Target: DUF3168 domain-containing protein, from Aureimonas (the sequence may cover one domain of it).

Target sequence: MTSYALALQKAVFDRLQGTIDGSPPVYDSVPIGALTPYVSFGPCDEADDDADCIRAVLIAQQIDVWTSEPGFVQSKRIAGAIRALLHRQIIPFEGATLTDLRVHAIRYLRDADGITSHAAIDLRASVEAE

Starting binder, a minibinder of 76 residues: GYNIRYLRYSNMSEAELLEELQRLVAEVEPEFAAIEEEPDGKYKAVIELKNGDVFEKVFDTFREAERFIDEVLAGQ

In silico complex, binder last:
Amino acid sequence: MTSYALALQKAVFDRLQGTIDGSPPVYDSVPIGALTPYVSFGPCDEADDDADCIRAVLIAQQIDVWTSEPGFVQSKRIAGAIRALLHRQIIPFEGATLTDLRVHAIRYLRDADGITSHAAIDLRASVEAE
Amino acid sequence: GYNIRYLRYSNMSEAELLEELQRLVAEVEPEFAAIEEEPDGKYKAVIELKNGDVFEKVFDTFREAERFIDEVLAGQ
């Protein structure tokens, strides 16, 4: 992948770290034995979206919320806070122009262990290269 | 997949539909729930139960879809 995916991850990390109520840690690489709640970066896909003379890139970044309180309440609360911080917000972005930032979807799941709840956030970004 | 359960509920008011879904979720645990943005800018709420039943409803806003899911999943 290119520096745009890394730039997006940095921008999102800087936006989320220390801003969510309860201060769940935000991880690039989840440490072994990490305690819930926490937020992690999931899969990231980047695709060209060039139009005429404009080089543009679309990025799909999954953001994962992991919680262990019963039900979906805590994972929904944290995912909602992440959405409020990111959806259609203007955030600092290095090396290119971030022209759109949207939470496209949120999925709420319970893990097979019946204890862990997971929210998977589908973040979409549009970036114009210089 | 096509999993339209909507016809079972077509004669119900919204309040009746919500009560029925809350009952179903209590009896048959949810597999997942989701909110997805549609191409027209509306928001589809999806609830899939562990028995394979799927309910979908489209809302004008994310908050309406979110509230619906919150209400259906109350107590889960």

Every structure and every outcome described here is computed; none has been measured in a laboratory.

## Step 1: Ile35Pro

**Problem.** Ile35 sits on the binder's first strand. Could I trouble you to assess whether Ile35Pro turns this binder into a better or a worse binder?

**Solution.** A far worse binder, by prediction, so the starting design remains the incumbent. Ile35 shares a backbone-to-backbone hydrogen bond with the target's Ile106. With proline, the model no longer settles on a trustworthy placement, so there are no new contacts to read. A likely reason is that proline has no backbone N-H, which suits it poorly to a strand that pairs with the target through its backbone.

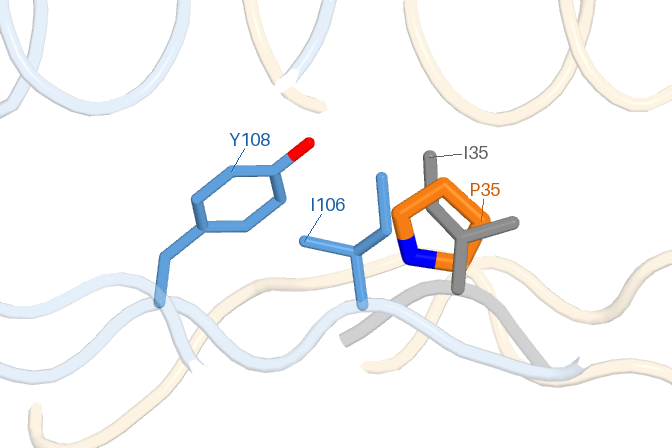
Ile35Pro on the binder, laid onto the earlier design's pose, with the old side chain gray, the new one orange, and the target's Ile106 and Tyr108 blue. Here and below, any dashes link polar atoms that lie close in one sampled model; the discussion ignores those that don't recur across predictions.

## Step 2: Ile69Glu

**Problem.** We move to the binder's third helix, where Ile69 sits. Is it correct to say that the Ile69Glu variant outperforms the incumbent in binding the target?

**Solution.** Incorrect; it is predicted to underperform by a wide margin, and the incumbent stands. Ile69 makes only slight contact with the target's Lys76. One might hope that a negative glutamate would attract that positive lysine, but the modelled complex loses its definition and shows no such pairing. Perhaps a charged side chain is simply unwelcome where a nonpolar one was.

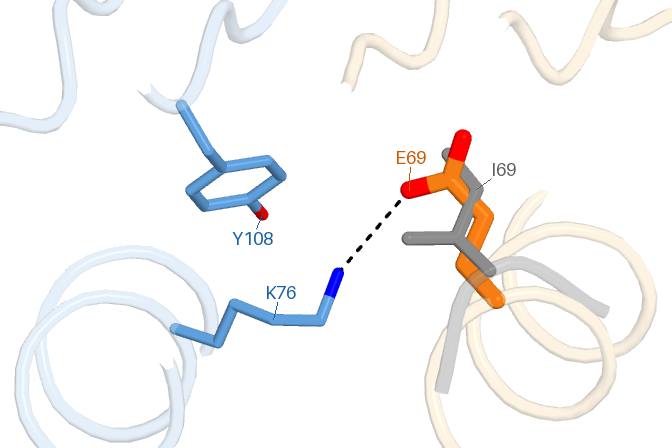
Ile69Glu on the binder's third helix, with the target's Lys76 and Tyr108.

## Step 3: Glu37Gln

**Problem.** Glu37 lies on the first strand, two residues beyond Ile35. True or false: Glu37Gln would cost the binder some of its binding to the target?

**Solution.** True; a large loss of binding is predicted, and the incumbent is unchanged. Glu37 forms a salt bridge with the target's Arg102 and a backbone-to-backbone hydrogen bond with its His104. Glutamine is nearly the same size and still polar, but it carries no charge, so it cannot keep the salt bridge. The variant's placement is too uncertain to show what becomes of the backbone bond, and this one result does not prove that the missing charge is to blame.

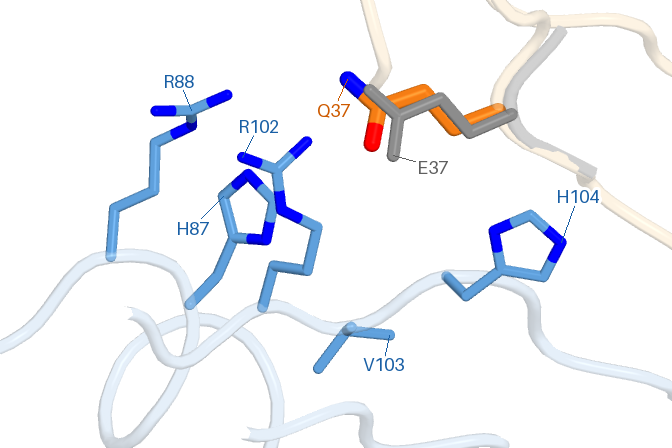
Glu37Gln on the binder's first strand, with the target's His87, Arg88, Arg102, Val103 and His104.

## Step 4: Glu66Asp

**Problem.** Glu66 is on the third helix, one turn before Ile69. Does Glu66Asp cost us anything in binding to the target?

**Solution.** No, it is predicted to gain binding, and the variant becomes the new incumbent. Glu66 has no lasting contact with the target. Asp66 forms a salt bridge with the target's Lys76, and the binder's Ile69 now rests against that same lysine. The negative charge is kept and only the side chain's length changes, so the shorter acid probably fits this spot better.

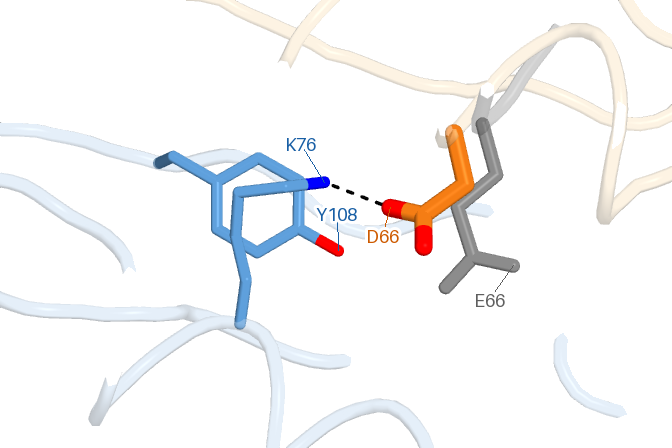
Glu66Asp on the binder's third helix, with the target's Lys76 and Tyr108.

## Step 5: Glu36Ile/Phe62Lys

**Problem.** Now two mutations arrive together, one on the first strand and one on the third helix. Could I trouble you to assess whether Glu36Ile/Phe62Lys turns this binder into a better or a worse binder?

**Solution.** A much worse binder, according to the prediction; the incumbent keeps its place. Glu36 hydrogen-bonds to the target's His104 and lies against Ala105, while Phe62 packs against Arg83 and Ile106. The double variant gives no dependable arrangement in which to look for replacements. Lysine brings a positive charge to a site beside the positive Arg83, which may hurt, but the pair does not reveal how the blame divides.

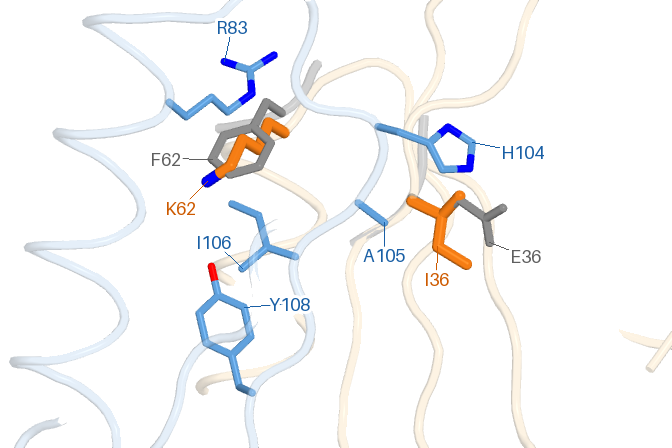
Phe62Lys and Glu36Ile on the binder, with the target's Arg83, His104, Ala105, Ile106 and Tyr108.

## Step 6: Glu36Lys/Gln76Asn

**Problem.** Glu36 returns, this time with Gln76, the binder's last residue, in a loop. Is it correct to say that the Glu36Lys/Gln76Asn variant outperforms the incumbent in binding the target?

**Solution.** Incorrect; the prediction puts it behind, and the incumbent is retained. Glu36 hydrogen-bonds to the target's His104 and packs on Ala105. Lys36 lies against both residues, but the hydrogen bond is gone. Gln76 has light contact with Gly71, Phe72 and Arg110, and Asn76 holds none of it reliably. Either loss could contribute, and nothing here separates them.

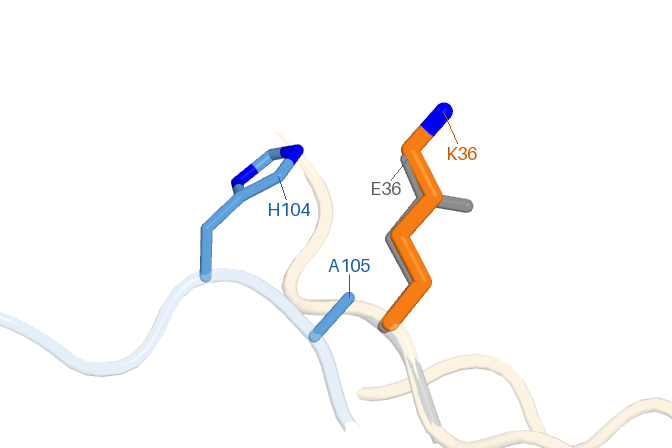
Glu36Lys on the binder's first strand, with the target's His104 and Ala105.

## Step 7: Phe62Gln

**Problem.** Phe62, on the third helix, is now changed alone. True or false: Phe62Gln would cost the binder some of its binding to the target?

**Solution.** True; binding is predicted to be lost, and the incumbent carries on. Phe62 packs against the target's Arg83 and Ile106. Gln62 makes only faint contact with Arg107 and Leu109, and the binder docks differently as a whole. The probable reason is that a polar, non-aromatic side chain cannot replace the broad nonpolar surface of phenylalanine.

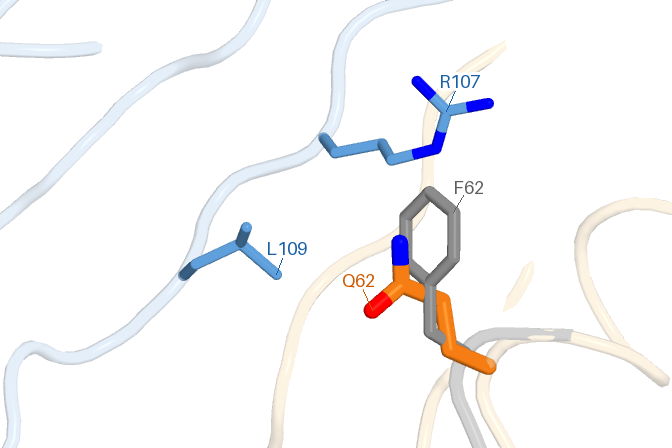
Phe62Gln, with the old binder laid onto the new pose, and the target's Arg107 and Leu109.

## Step 8: Ile69Trp/Leu73Phe

**Problem.** Ile69 and Leu73 are one turn apart on the third helix, and both are exchanged for aromatic residues. Does Ile69Trp/Leu73Phe cost us anything in binding to the target?

**Solution.** Yes, a great deal of binding is predicted to be lost, so the incumbent is kept. Ile69 packs on the target's Lys76 and Leu73 on its Phe72. After the change, neither Trp69 nor Phe73 keeps a stable contact, and the binder shifts on the target. The added bulk may be too much for this face of the helix, though the test cannot say which residue does the harm.

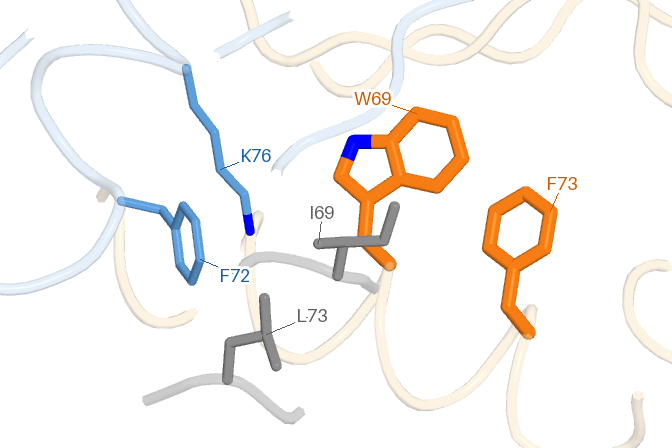
Ile69Trp and Leu73Phe on the binder's third helix, with the target's Phe72 and Lys76.

## Step 9: Phe62Leu/Asp66Ile

**Problem.** Two third-helix positions change together, and both new residues are nonpolar. Could I trouble you to assess whether Phe62Leu/Asp66Ile turns this binder into a better or a worse binder?

**Solution.** A far worse one, the prediction says, and the incumbent remains. Phe62 packs on the target's Arg83 and Ile106, and Asp66 holds a salt bridge with Lys76. The variant's position on the target cannot be modelled with confidence. Isoleucine has no charge, so the salt bridge cannot survive, and leucine is nonpolar but not aromatic. Which change matters more is left open.

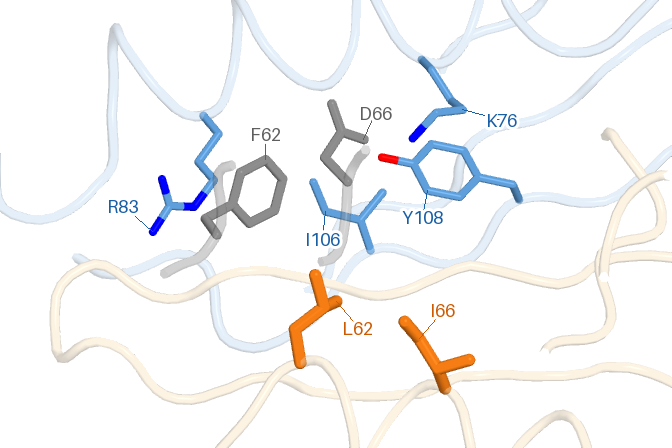
Phe62Leu and Asp66Ile on the binder, laid onto the earlier design's pose, with the target's Lys76, Arg83, Ile106 and Tyr108.

## Step 10: Ile35Met/Leu73Ile

**Problem.** Here one nonpolar residue replaces another at two places, the first strand and the third helix. Is it correct to say that the Ile35Met/Leu73Ile variant outperforms the incumbent in binding the target?

**Solution.** Incorrect; it is predicted to fall far behind, and the incumbent is untouched. Yet the contacts look healthy. Met35 keeps the backbone-to-backbone hydrogen bond with the target's Ile106 and adds packing on Tyr108. Ile73 packs on Phe72, as Leu73 does, and the binder's Asp70 gains contact with Lys76. These contacts do not explain the drop.

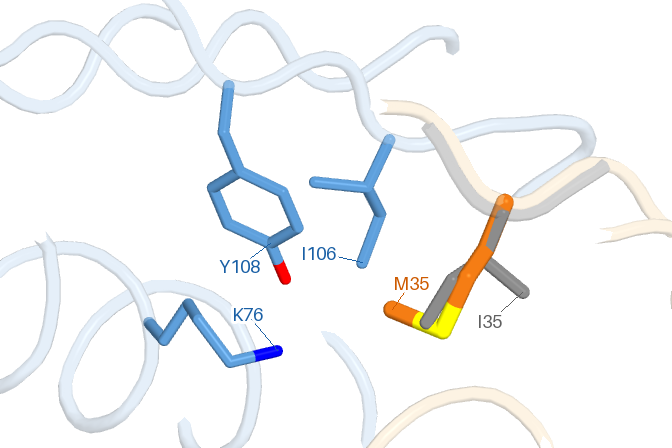
Ile35Met on the binder's first strand, with the target's Lys76, Ile106 and Tyr108.

## Step 11: Glu37Trp

**Problem.** Back to position 37 on the first strand, now with a large aromatic residue. True or false: Glu37Trp would cost the binder some of its binding to the target?

**Solution.** True; the predicted loss is large, and the incumbent holds. In this incumbent, Glu37 forms its salt bridge with the target's Arg88 rather than Arg102, alongside the backbone-to-backbone hydrogen bond with His104. Trp37 keeps the backbone bond and packs on Arg102 and His104, but the salt bridge is gone. Tryptophan's bulk may be a poor fit here, although the listed contacts do not settle it.

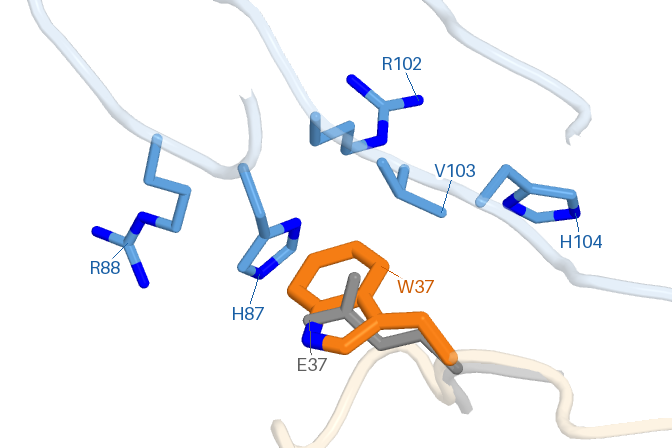
Glu37Trp on the binder's first strand, with the target's His87, Arg88, Arg102, Val103 and His104.

## Step 12: Ala33Glu

**Problem.** Ala33 is a small residue on the first strand. Does Ala33Glu cost us anything in binding to the target?

**Solution.** Yes, binding is predicted to fall sharply, and the incumbent stays. Ala33 shares a backbone-to-backbone hydrogen bond with the target's Tyr108. With glutamate, the model finds no reliable placement, so the fate of that bond is unknown. A plausible reason is that a larger, charged side chain does not suit a place held by a small nonpolar one.

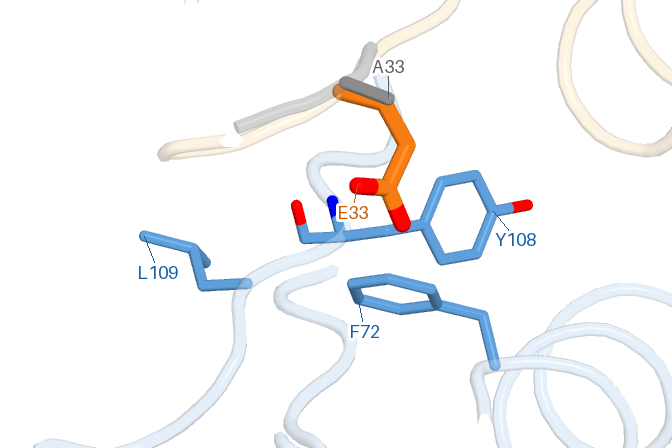
Ala33Glu on the binder, laid onto the earlier design's pose, with the target's Phe72, Tyr108 and Leu109.

## Step 13: Glu37Leu

**Problem.** Position 37 is tried with a medium-sized nonpolar residue. Could I trouble you to assess whether Glu37Leu turns this binder into a better or a worse binder?

**Solution.** A better binder, by prediction, and it becomes the incumbent. Glu37 has its salt bridge with the target's Arg88 and its backbone bond with His104. Leu37 gives up the salt bridge, keeps the backbone bond and packs on His104. So the charge is evidently not essential here, and a modest nonpolar side chain seems to suit the place better than glutamine's polarity or tryptophan's bulk.

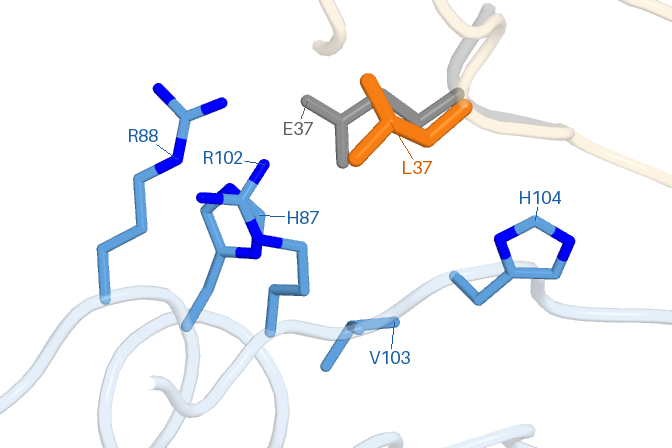
Glu37Leu on the binder's first strand, with the target's His87, Arg88, Arg102, Val103 and His104.

## Step 14: Phe32Met/Ile69Leu

**Problem.** One mutation falls near the start of the first strand, the other on the third helix. Is it correct to say that the Phe32Met/Ile69Leu variant outperforms the incumbent in binding the target?

**Solution.** Correct; it is predicted to outperform, and it takes over as the incumbent. Met32 packs on the target's Leu109, just as Phe32 does. Ile69 packs on Lys76, whereas Leu69 packs on Tyr108, and the binder's Ala33 now touches Tyr108 too. The extra nonpolar contact with that tyrosine may help, but the two mutations come together and neither can claim the gain.

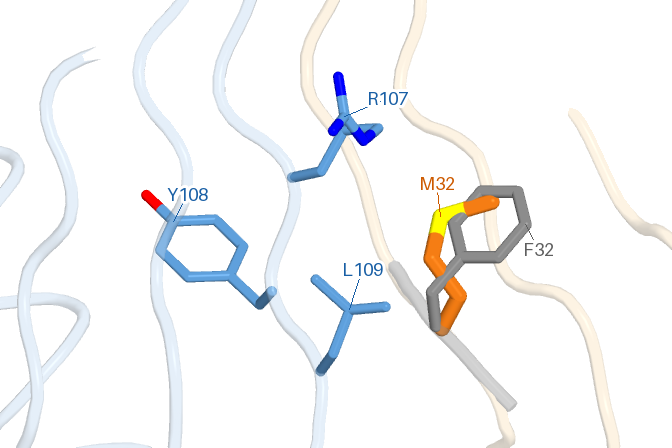
Phe32Met on the binder's first strand, with the target's Arg107, Tyr108 and Leu109.

## Step 15: Pro30Gly

**Problem.** Pro30 lies in the loop just before the first strand. True or false: Pro30Gly would cost the binder some of its binding to the target?

**Solution.** True; a loss of binding is predicted, and the incumbent is kept. Pro30 packs on the target's Phe72, and Gly30 has no lasting contact. Elsewhere, the hydrogen bond from the backbone of the binder's Gln76 to Arg110 disappears. Glycine has no side chain to lay against Phe72, which probably accounts for part of the loss.

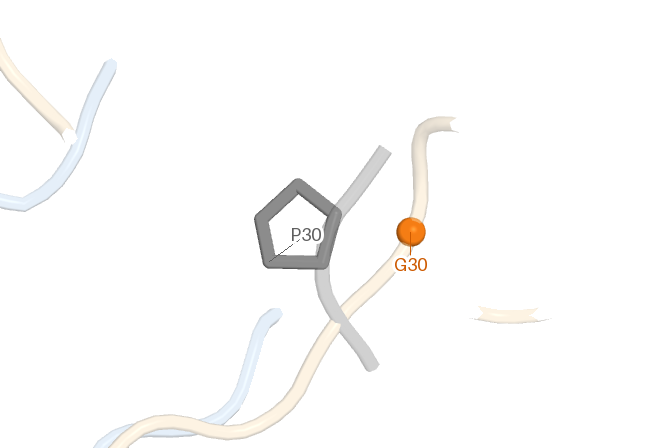
Pro30Gly, with the old binder laid onto the new pose and no target residue close enough to be drawn.

## Step 16: Glu31Ala

**Problem.** Glu31 opens the first strand. Does Glu31Ala cost us anything in binding to the target?

**Solution.** No cost; predicted binding holds at about the same level, and the incumbent is left as it was. Glu31 only grazes the target's Tyr108, Leu109 and Arg110, and Ala31 grazes the first two. The charge at this position probably contributes little.

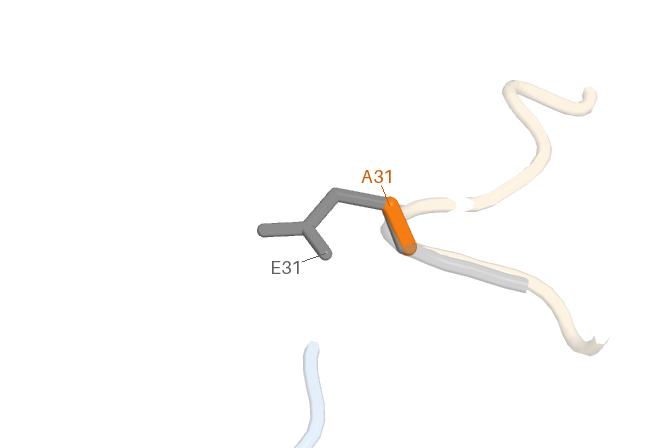
Glu31Ala on the binder's first strand, with no target residue close enough to be drawn.

## The best design

The overall best is the variant from step 14, carrying Glu66Asp, Glu37Leu, Phe32Met and Ile69Leu. It is predicted to bind far better than the starting design, and its modelled interface is confident.

Final binder: GYNIRYLRYSNMSEAELLEELQRLVAEVEPEMAAIELEPDGKYKAVIELKNGDVFEKVFDTFREADRFLDEVLAGQ

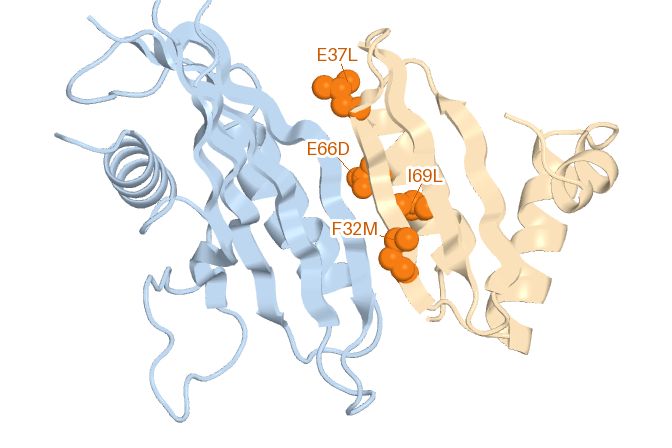
The whole final complex, with the target pale blue, the binder pale orange, and the side chains that differ from the start shown as orange spheres.

## What this target wants from a binder

The predictions favor a first strand that pairs with the target's strand through its backbone, at Ala33, Ile35 and Leu37, opposite Tyr108, Ile106 and His104. Proline at 35 is best avoided, as is glutamate at 33. Position 37 favors leucine over glutamate, glutamine or tryptophan. At 32, methionine serves well against Leu109, though it was tested only alongside Ile69Leu.

On the third helix, position 62 favors phenylalanine against Arg83 and Ile106; glutamine alone does worse, and lysine and leucine fail in company. Position 66 favors aspartate, paired with Lys76. Position 69 favors a mid-sized nonpolar residue and not glutamate; tryptophan also looks unwise, though it was tried only with a partner. Leu73, against Phe72, is best left alone, with the same reservation.

At the edges, Pro30 earns its place beside Phe72, while position 31 tolerates alanine. Glu36 and Gln76 are safer kept, but their changes were never tested singly.